The binder, a nanobody, covers a patch of strands and neighbouring loops on Gp65 from Caballeronia, a surface rich in tyrosines and glutamates.

Target sequence: MGAYVYIHKPGLPGAVSQTAVRRADGKQHWISFPDCPFAGIEEEYEIYFPYPRNLEMRAQLVAWLDYWNLSYGVER

Starting nanobody: EVQLVESGGGVVQPGGSLRLSCAASGFTSRDGAMYWYRQAAGIERELIARIHADGDALYVDSVKGRFTISRDNSENTMYLQMNSLRAEDTGLYYCAKSVINKRNGVREKIWGQGTLVTVSS

Predicted complex (target, then binder):
Amino acid sequence: MGAYVYIHKPGLPGAVSQTAVRRADGKQHWISFPDCPFAGIEEEYEIYFPYPRNLEMRAQLVAWLDYWNLSYGVER
Amino acid sequence: EVQLVESGGGVVQPGGSLRLSCAASGFTSRDGAMYWYRQAAGIERELIARIHADGDALYVDSVKGRFTISRDNSENTMYLQMNSLRAEDTGLYYCAKSVINKRNGVREKIWGQGTLVTVSS
């Protein structure tokens, strides 16, 4: 499936961005947040999270996005 | 293989307008973010505008109100309308797109070759 949710980094609230934990894995940069169900792939201006087909897991991701009022797009 | 091709660059007087295009070819997600960068002589390439598939756009302060980014997802094409051009807008304009490399699953940014914009009297 390969679908992703992406968010814009300059728009992140400080309360969210300050909690981030980062790890580099070769050529790919990962970023994790407390209570977010997935680690994201970090790019210069966006963070990409998996957008699962499983609706329960999807709802957990969307709940985290909604809690923080984060605007997001979907890359299919 | 995905490729980006810019077009629409040229020579224009200050205050003039140009419209740049960036066509994506090959198989790629139409939903990914697309970007315009520019590079003046002797300066590192800088972001000027970014657009998501839903039309959400971001501009750097130096071009706000003068440049408009847009995209046509059905044509897999992005545009940059540049108005009120100034000498400092002179440079090589690149489009870029975030994609997943199918060979290794790594997300990477791909780049076009650039189109030259010269603003001079």
């Amino acid at each position: 499936m390969g679908a992703y949710v992406y968010i814009h980094k300059p728009g992140l609230p400080g309360a969210v961005s300050q909690t981030a934990v980062r790890r580099a894995d070769g050529k790919q940069h990962w970023i994790s947040f407390p209570d977010c169900p997935f680690a994201g792939i970090e790019e210069e201006y966006e963070i990409y999270f998996p957008y699962p087909r499983n609706l329960e897991m999807r709802a957990q991701l969307v709940a985290w996005l909604d809690y923080w009022n984060l605007s997001y797009g979907v890359e299919r | 293989e995905v490729q980006l091709v810019e077009s629409g660059g040229g020579v224009v007087q200050p205050g003039g307008s140009l419209r740049l295009s960036c066509a994506a070819s090959g198989f790629t997600s139409r939903d990914g973010a697309m970007y315009w960068y520019r590079q003046a002589a002797g300066i590192e390439r800088e972001l000027i505008a970014r657009i998501h598939a839903d039309g959400d756009a971001l501009y750097v302060d130096s071009v706000k109100g003068r440049f408009t980014i847009s995209r046509d997802n059905s044509e897999n094409t992005m545009y940059l309308q540049m108005n009120s051009l100034r000498a400092e807008d002179t440079g090589l304009y690149y489009c870029a797109k975030s994609v997943i490399n199918k060979r290794n699953g790594v997300r990477e940014k791909i780049w076009g070759q650039g189109t030259l914009v010269t603003v001079s009297s």

Numbering runs sequentially along each chain and follows no antibody scheme. All three binding loops (CDR1 to CDR3) and part of the framework meet the target. Both the structures and the outcomes, which are judged at the interface, are computed rather than measured. Each variant is made from and compared with the parent sequence, the best design up to that point.

## Variant 1: A53V

Against the target, the A53V variant is predicted to perform worse than the parent sequence. Ala53 in CDR2 has no steady target contact, and with valine the binder cannot be placed reliably. The branched side chain may crowd the loop, but no lost contact explains the result.

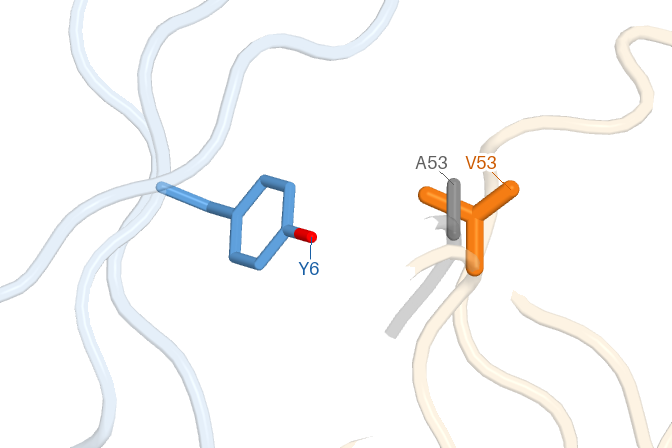
A53V beside target Tyr6, with the old side chain in gray, the new one in orange and the target in blue. The close-ups each come from a single predicted structure, whose polar contacts are dashed; the discussion ignores those that don't recur across predictions.

## Variant 2: S98I and R107W

For the S98I and R107W variant, modelled binding is weaker than that of the parent sequence. In CDR3, Ser98 only grazes the target, whereas Arg107 lies against target Ile41, Glu43 and Tyr48 and forms a salt bridge with Glu75. The variant has no dependable pose. Tryptophan cannot replace that charge pair, a likely cost, though isoleucine may contribute.

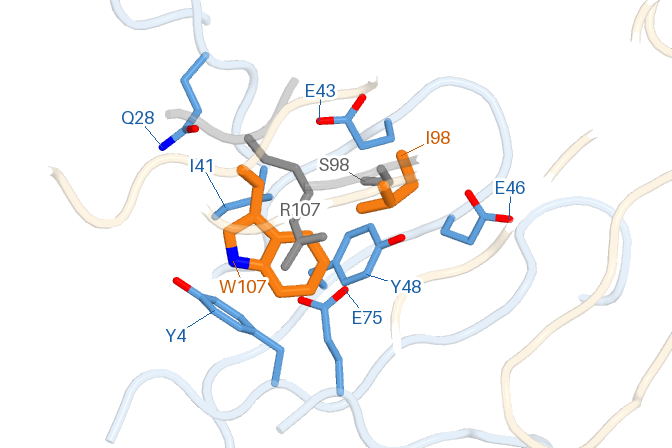
S98I and R107W overlaid on the earlier pose, near target Ile41, Glu43, Tyr48 and Glu75.

## Variant 3: L58I and V106E

With L58I and V106E, the binder is expected to grip the target worse. Leu58 in CDR2 rests against target His8, and Val106 in CDR3 brushes target Lys27 and Gln28. The new contacts are uncertain, so altered leucine packing and the added charge cannot be told apart as causes.

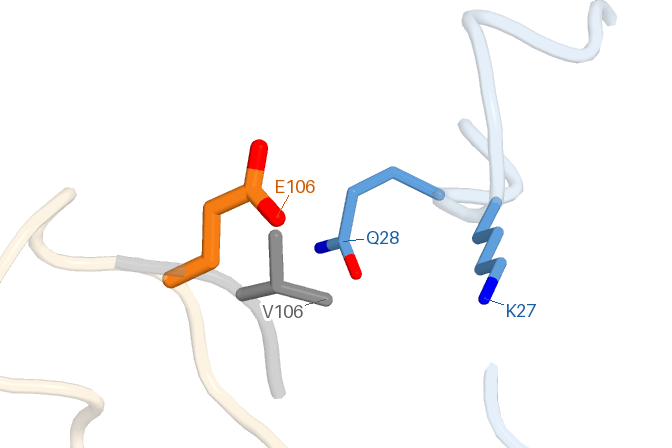
V106E beside target Lys27 and Gln28.

## Variant 4: V99F and V106D

The V99F and V106D variant is predicted to perform far better than the parent sequence. Neither CDR3 residue does much directly: position 99 has no steady contact before or after, and position 106 trades slight contact with target Lys27 and Gln28 for slight contact with Tyr4.

The pose shifts, however. Binder Tyr35 moves its hydrogen bond and packing from target Glu46 to Glu43, binder Leu47 gains contact with target Glu44, and binder Arg107 stops packing against Glu43. The gain plausibly comes from this repositioning, with neither edit credited alone. Both are carried forward.

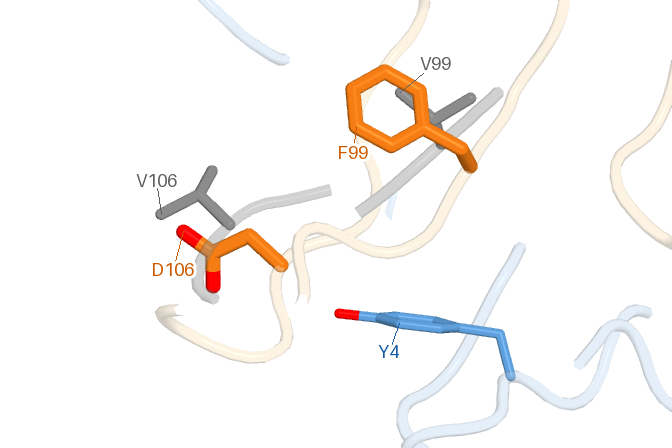
V99F and V106D with target Tyr4, the old binder overlaid on the new pose.

## Variant 5: A33Q and K109H

For the A33Q and K109H variant, computed binding is far weaker than that of the parent sequence. The backbone of Ala33 in CDR1 hydrogen-bonds to target Glu75, and Lys109 in CDR3 forms a salt bridge with target Glu43. No reliable arrangement emerges after the edits. Histidine, shorter and mostly neutral, probably loses the bridge, and glutamine may crowd CDR1.

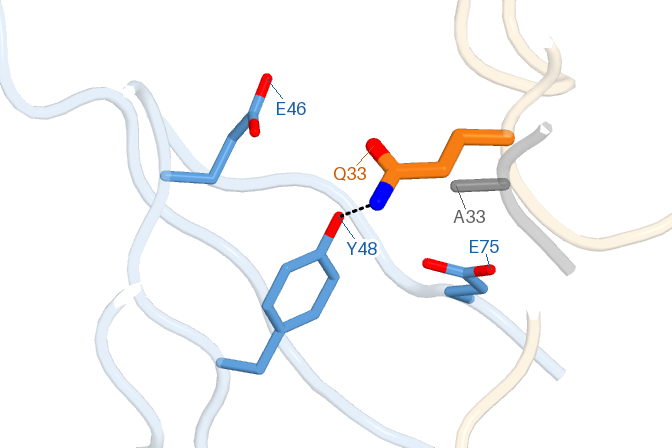
A33Q near target Glu46, Tyr48 and Glu75.

## Variant 6: Y35F and K109V

With Y35F and K109V, the predicted grip is far worse. Tyr35 in CDR1 and Lys109 in CDR3 both engage target Glu43, through a hydroxyl and a positive charge respectively. The edits remove both groups, which may be why the binder has no settled position, although their shares are unknown.

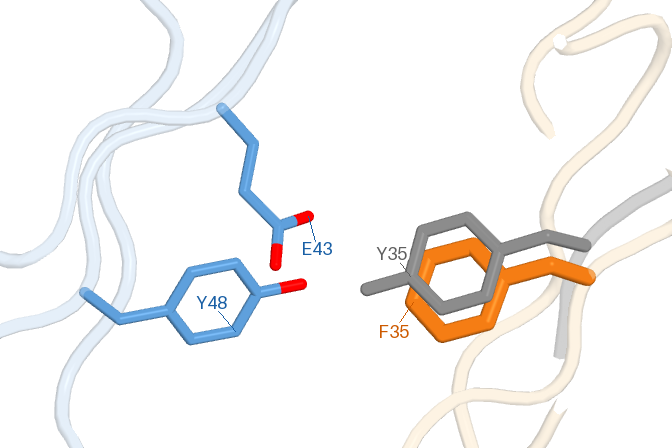
Y35F beside target Glu43 and Tyr48.

## Variant 7: D31R

Against the target, the D31R variant is predicted to perform on par with the parent sequence. Asp31 in CDR1 leans on target Arg76. Arginine instead contacts target Met1 and Tyr4, hydrogen-bonds to the backbones of Gly2 and Glu75, and forms a salt bridge with Glu75. Elsewhere some contacts form while others disappear, including the bond from binder Ala33 to target Glu75. Gains and losses appear to cancel, and the edit is not kept.

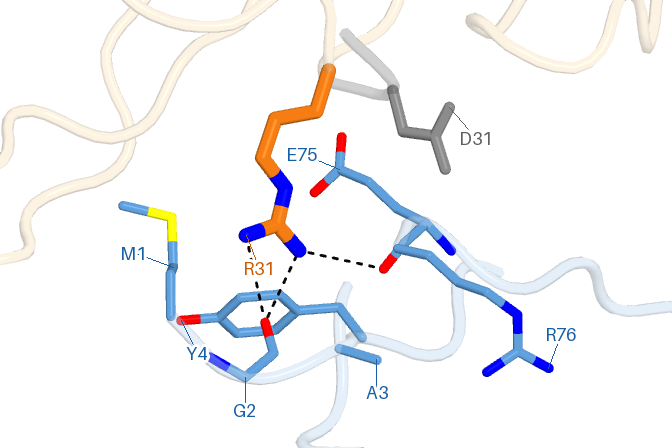
D31R among target Met1, Gly2, Tyr4, Glu75 and Arg76.

## Variant 8: A33K and H52G

For the A33K and H52G variant, modelled binding is far weaker than that of the parent sequence. His52 in CDR2 sits against target Tyr6, Glu46 and Tyr48 and hydrogen-bonds to Glu46. Glycine removes that ring, while lysine adds bulk where the binder's Ala33 backbone meets target Glu75. Either could explain why no trustworthy pose results.

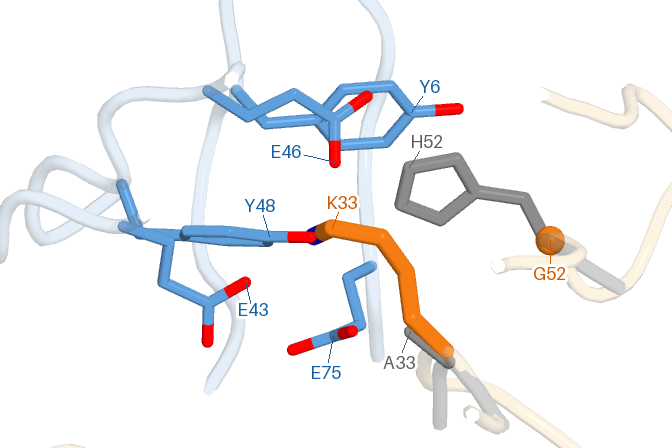
A33K and H52G overlaid on the earlier pose, near target Tyr6, Glu46, Tyr48 and Glu75.

## Variant 9: I100L and D106G

With I100L and D106G, the binder is expected to grip far worse. In CDR3, Ile100 nestles against target Gly2, Ala3, Tyr4 and Arg76, while Asp106 only skims Tyr4. The variant's placement is unresolved. Leucine's different branching may fit poorly, or glycine may loosen the loop.

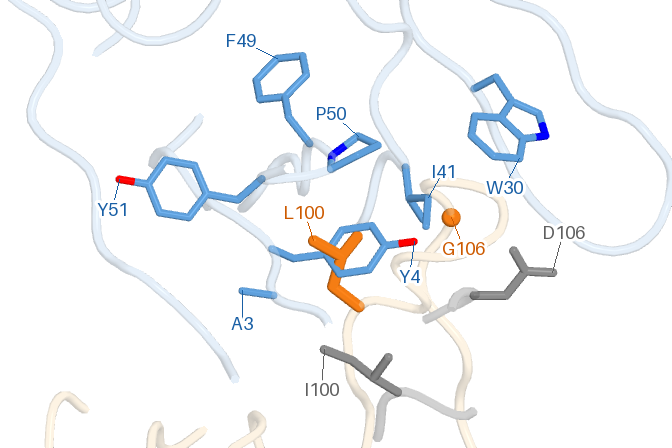
I100L and D106G overlaid on the earlier pose, with target residues including Ala3, Tyr4, Trp30 and Ile41.

## Variant 10: S98A

The S98A variant is predicted to perform better than the parent sequence. Ser98 in CDR3 hydrogen-bonds to target Glu75, which alanine hardly reaches, so the contacts alone do not explain the gain. Possibly the bond does not repay the cost of stripping water from the hydroxyl, especially as binder Arg107 also pairs with that glutamate. S98A is carried forward.

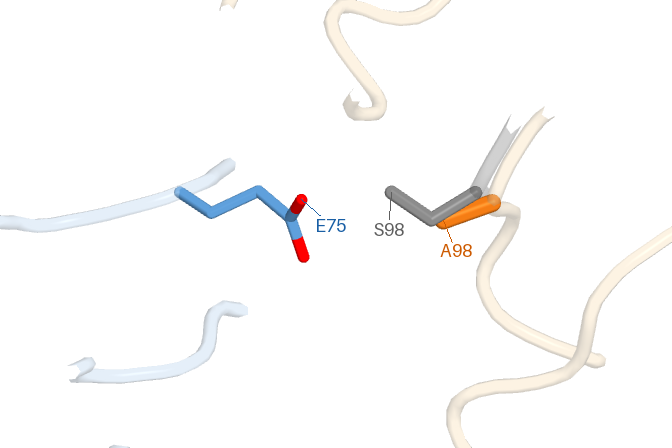
S98A beside target Glu75.

## Variant 11: E108Y

For the E108Y variant, computed binding is on par with that of the parent sequence. Glutamate and tyrosine at this CDR3 position both make only glancing contact with target Gln28, suggesting that the side chain contributes little. The edit is not kept.

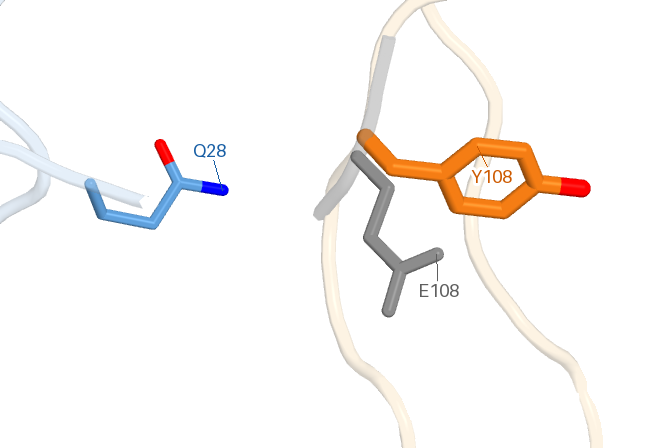
E108Y beside target Gln28.

## Variant 12: G32Y

With G32Y, the modelled grip is far worse. Gly32 in CDR1 lies just within reach of target Glu75 and Arg76, and tyrosine leaves the binder without a credible pose. A rigid ring may not fit there.

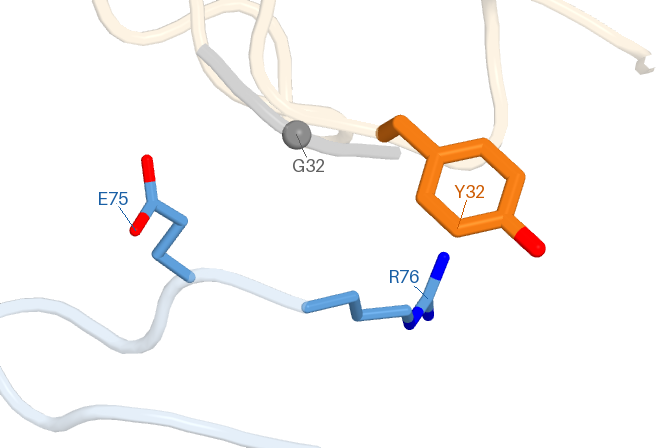
G32Y beside target Glu75 and Arg76.

## Variant 13: D31R and L58A

Against the target, the D31R and L58A variant is predicted to perform far worse than the parent sequence. Binder Asp31 lightly touches target Glu75 and Arg76, whereas arginine now presses against Arg76, bringing like charges together. In CDR2, alanine keeps Leu58's contact with target Tyr45 but offers less nonpolar surface. Both may cost something: D31R alone is neutral in variant 7, but on a different parent sequence and with different contacts.

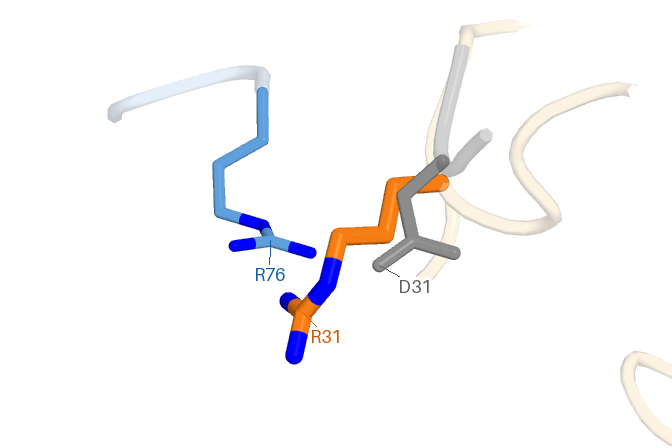
D31R beside target Arg76.

## Variant 14: G32M

For the G32M variant, predicted binding is about level with that of the parent sequence. Methionine in CDR1 settles against target Glu75, which glycine only brushes. The position therefore accepts a side chain, perhaps because methionine can bend where tyrosine cannot. The edit is not kept.

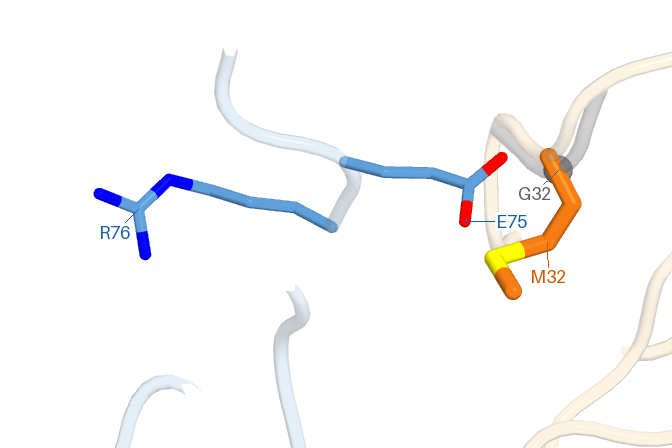
G32M beside target Glu75 and Arg76.

## Variant 15: R50I

With R50I, the binder is expected to grip the target far worse. Arg50 in CDR2 forms a salt bridge with target Glu46, and the variant cannot be positioned with confidence. Isoleucine has neither the reach nor the charge, so this single edit points to the bridge as an important anchor.

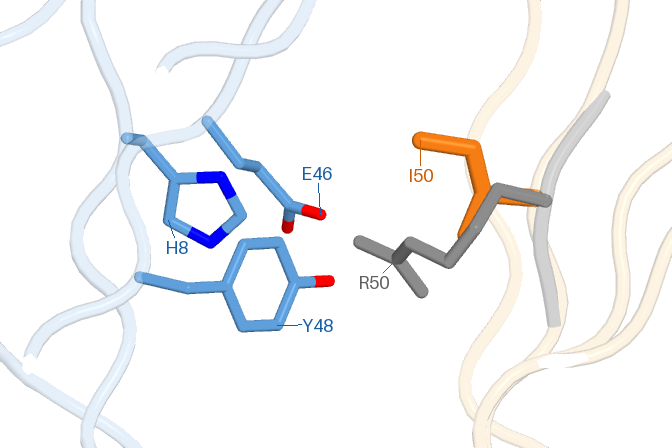
R50I overlaid on the earlier pose, near target His8, Glu46 and Tyr48.

## Variant 16: A98Y and R107N

The A98Y and R107N variant is predicted to perform far worse than the parent sequence. Arg107 in CDR3 bridges to target Glu43 and Glu75, lies against Tyr4, Ile41 and Tyr48, and hydrogen-bonds to Tyr48. Short, neutral asparagine is unlikely to do all this, and tyrosine may overfill the space between binder Ala98 and target Glu75. No dependable pose separates these effects.

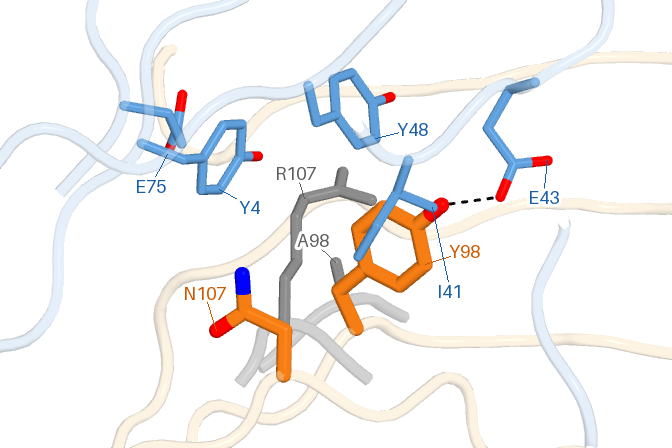
A98Y and R107N among target Tyr4, Ile41, Glu43, Tyr48 and Glu75.

## Variant 17: G32E and Y35R

For the G32E and Y35R variant, modelled binding is far weaker than that of the parent sequence. In CDR1, replacing Gly32 puts a negative charge near target Glu75, and replacing Tyr35 removes the ring and hydroxyl that hold target Glu43. The new geometry is uncertain, and either edit could be responsible.

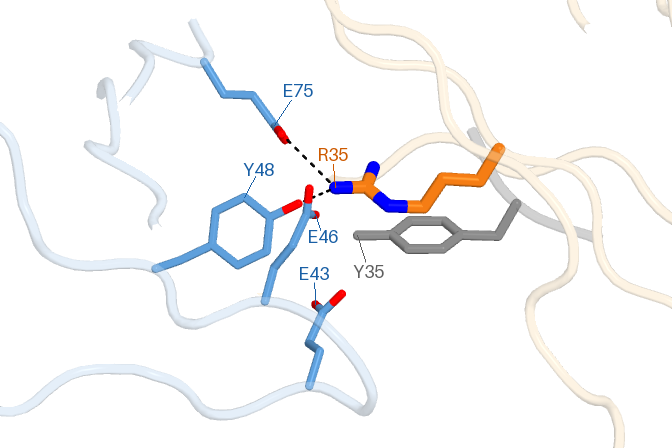
Y35R near target Glu43, Glu46, Tyr48 and Glu75.

## The resulting design

The best design overall is variant 10, carrying S98A, V99F and V106D. It is predicted to bind far better than the starting nanobody, with moderate confidence in the modelled interface.

Final sequence: EVQLVESGGGVVQPGGSLRLSCAASGFTSRDGAMYWYRQAAGIERELIARIHADGDALYVDSVKGRFTISRDNSENTMYLQMNSLRAEDTGLYYCAKAFINKRNGDREKIWGQGTLVTVSS

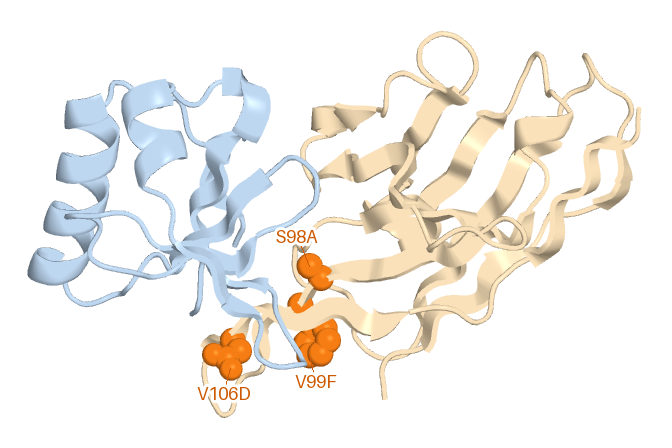
The final complex, with the target in pale blue, the binder in pale orange and the side chains changed by S98A, V99F and V106D as orange spheres.

The predictions favor a binder that meets the target's glutamates with positive charges and hydrogen-bond donors. Binder Arg50 pairs with target Glu46, Arg107 with Glu43 and Glu75, and Lys109 with Glu43, while binder Tyr35 and Tyr37 bond to target Glu43 and Glu44. The target's tyrosines take rings and nonpolar side chains: binder His52 covers Tyr6 and Tyr48, Ile100 covers Tyr4, and Leu47, Leu58 and Val60 surround Tyr45. Of these binder residues, only Arg50 is tested alone; the others are supported by paired edits or contacts only.

In CDR3, the predictions favor a small alanine at 98 and the combination of Phe99 and Asp106, despite their sparse direct contacts. They disfavor tyrosine at binder position 32, valine at 53, and variants that give up Tyr35, His52, Leu58, Ile100 or the long, positive side chains at 50, 107 and 109.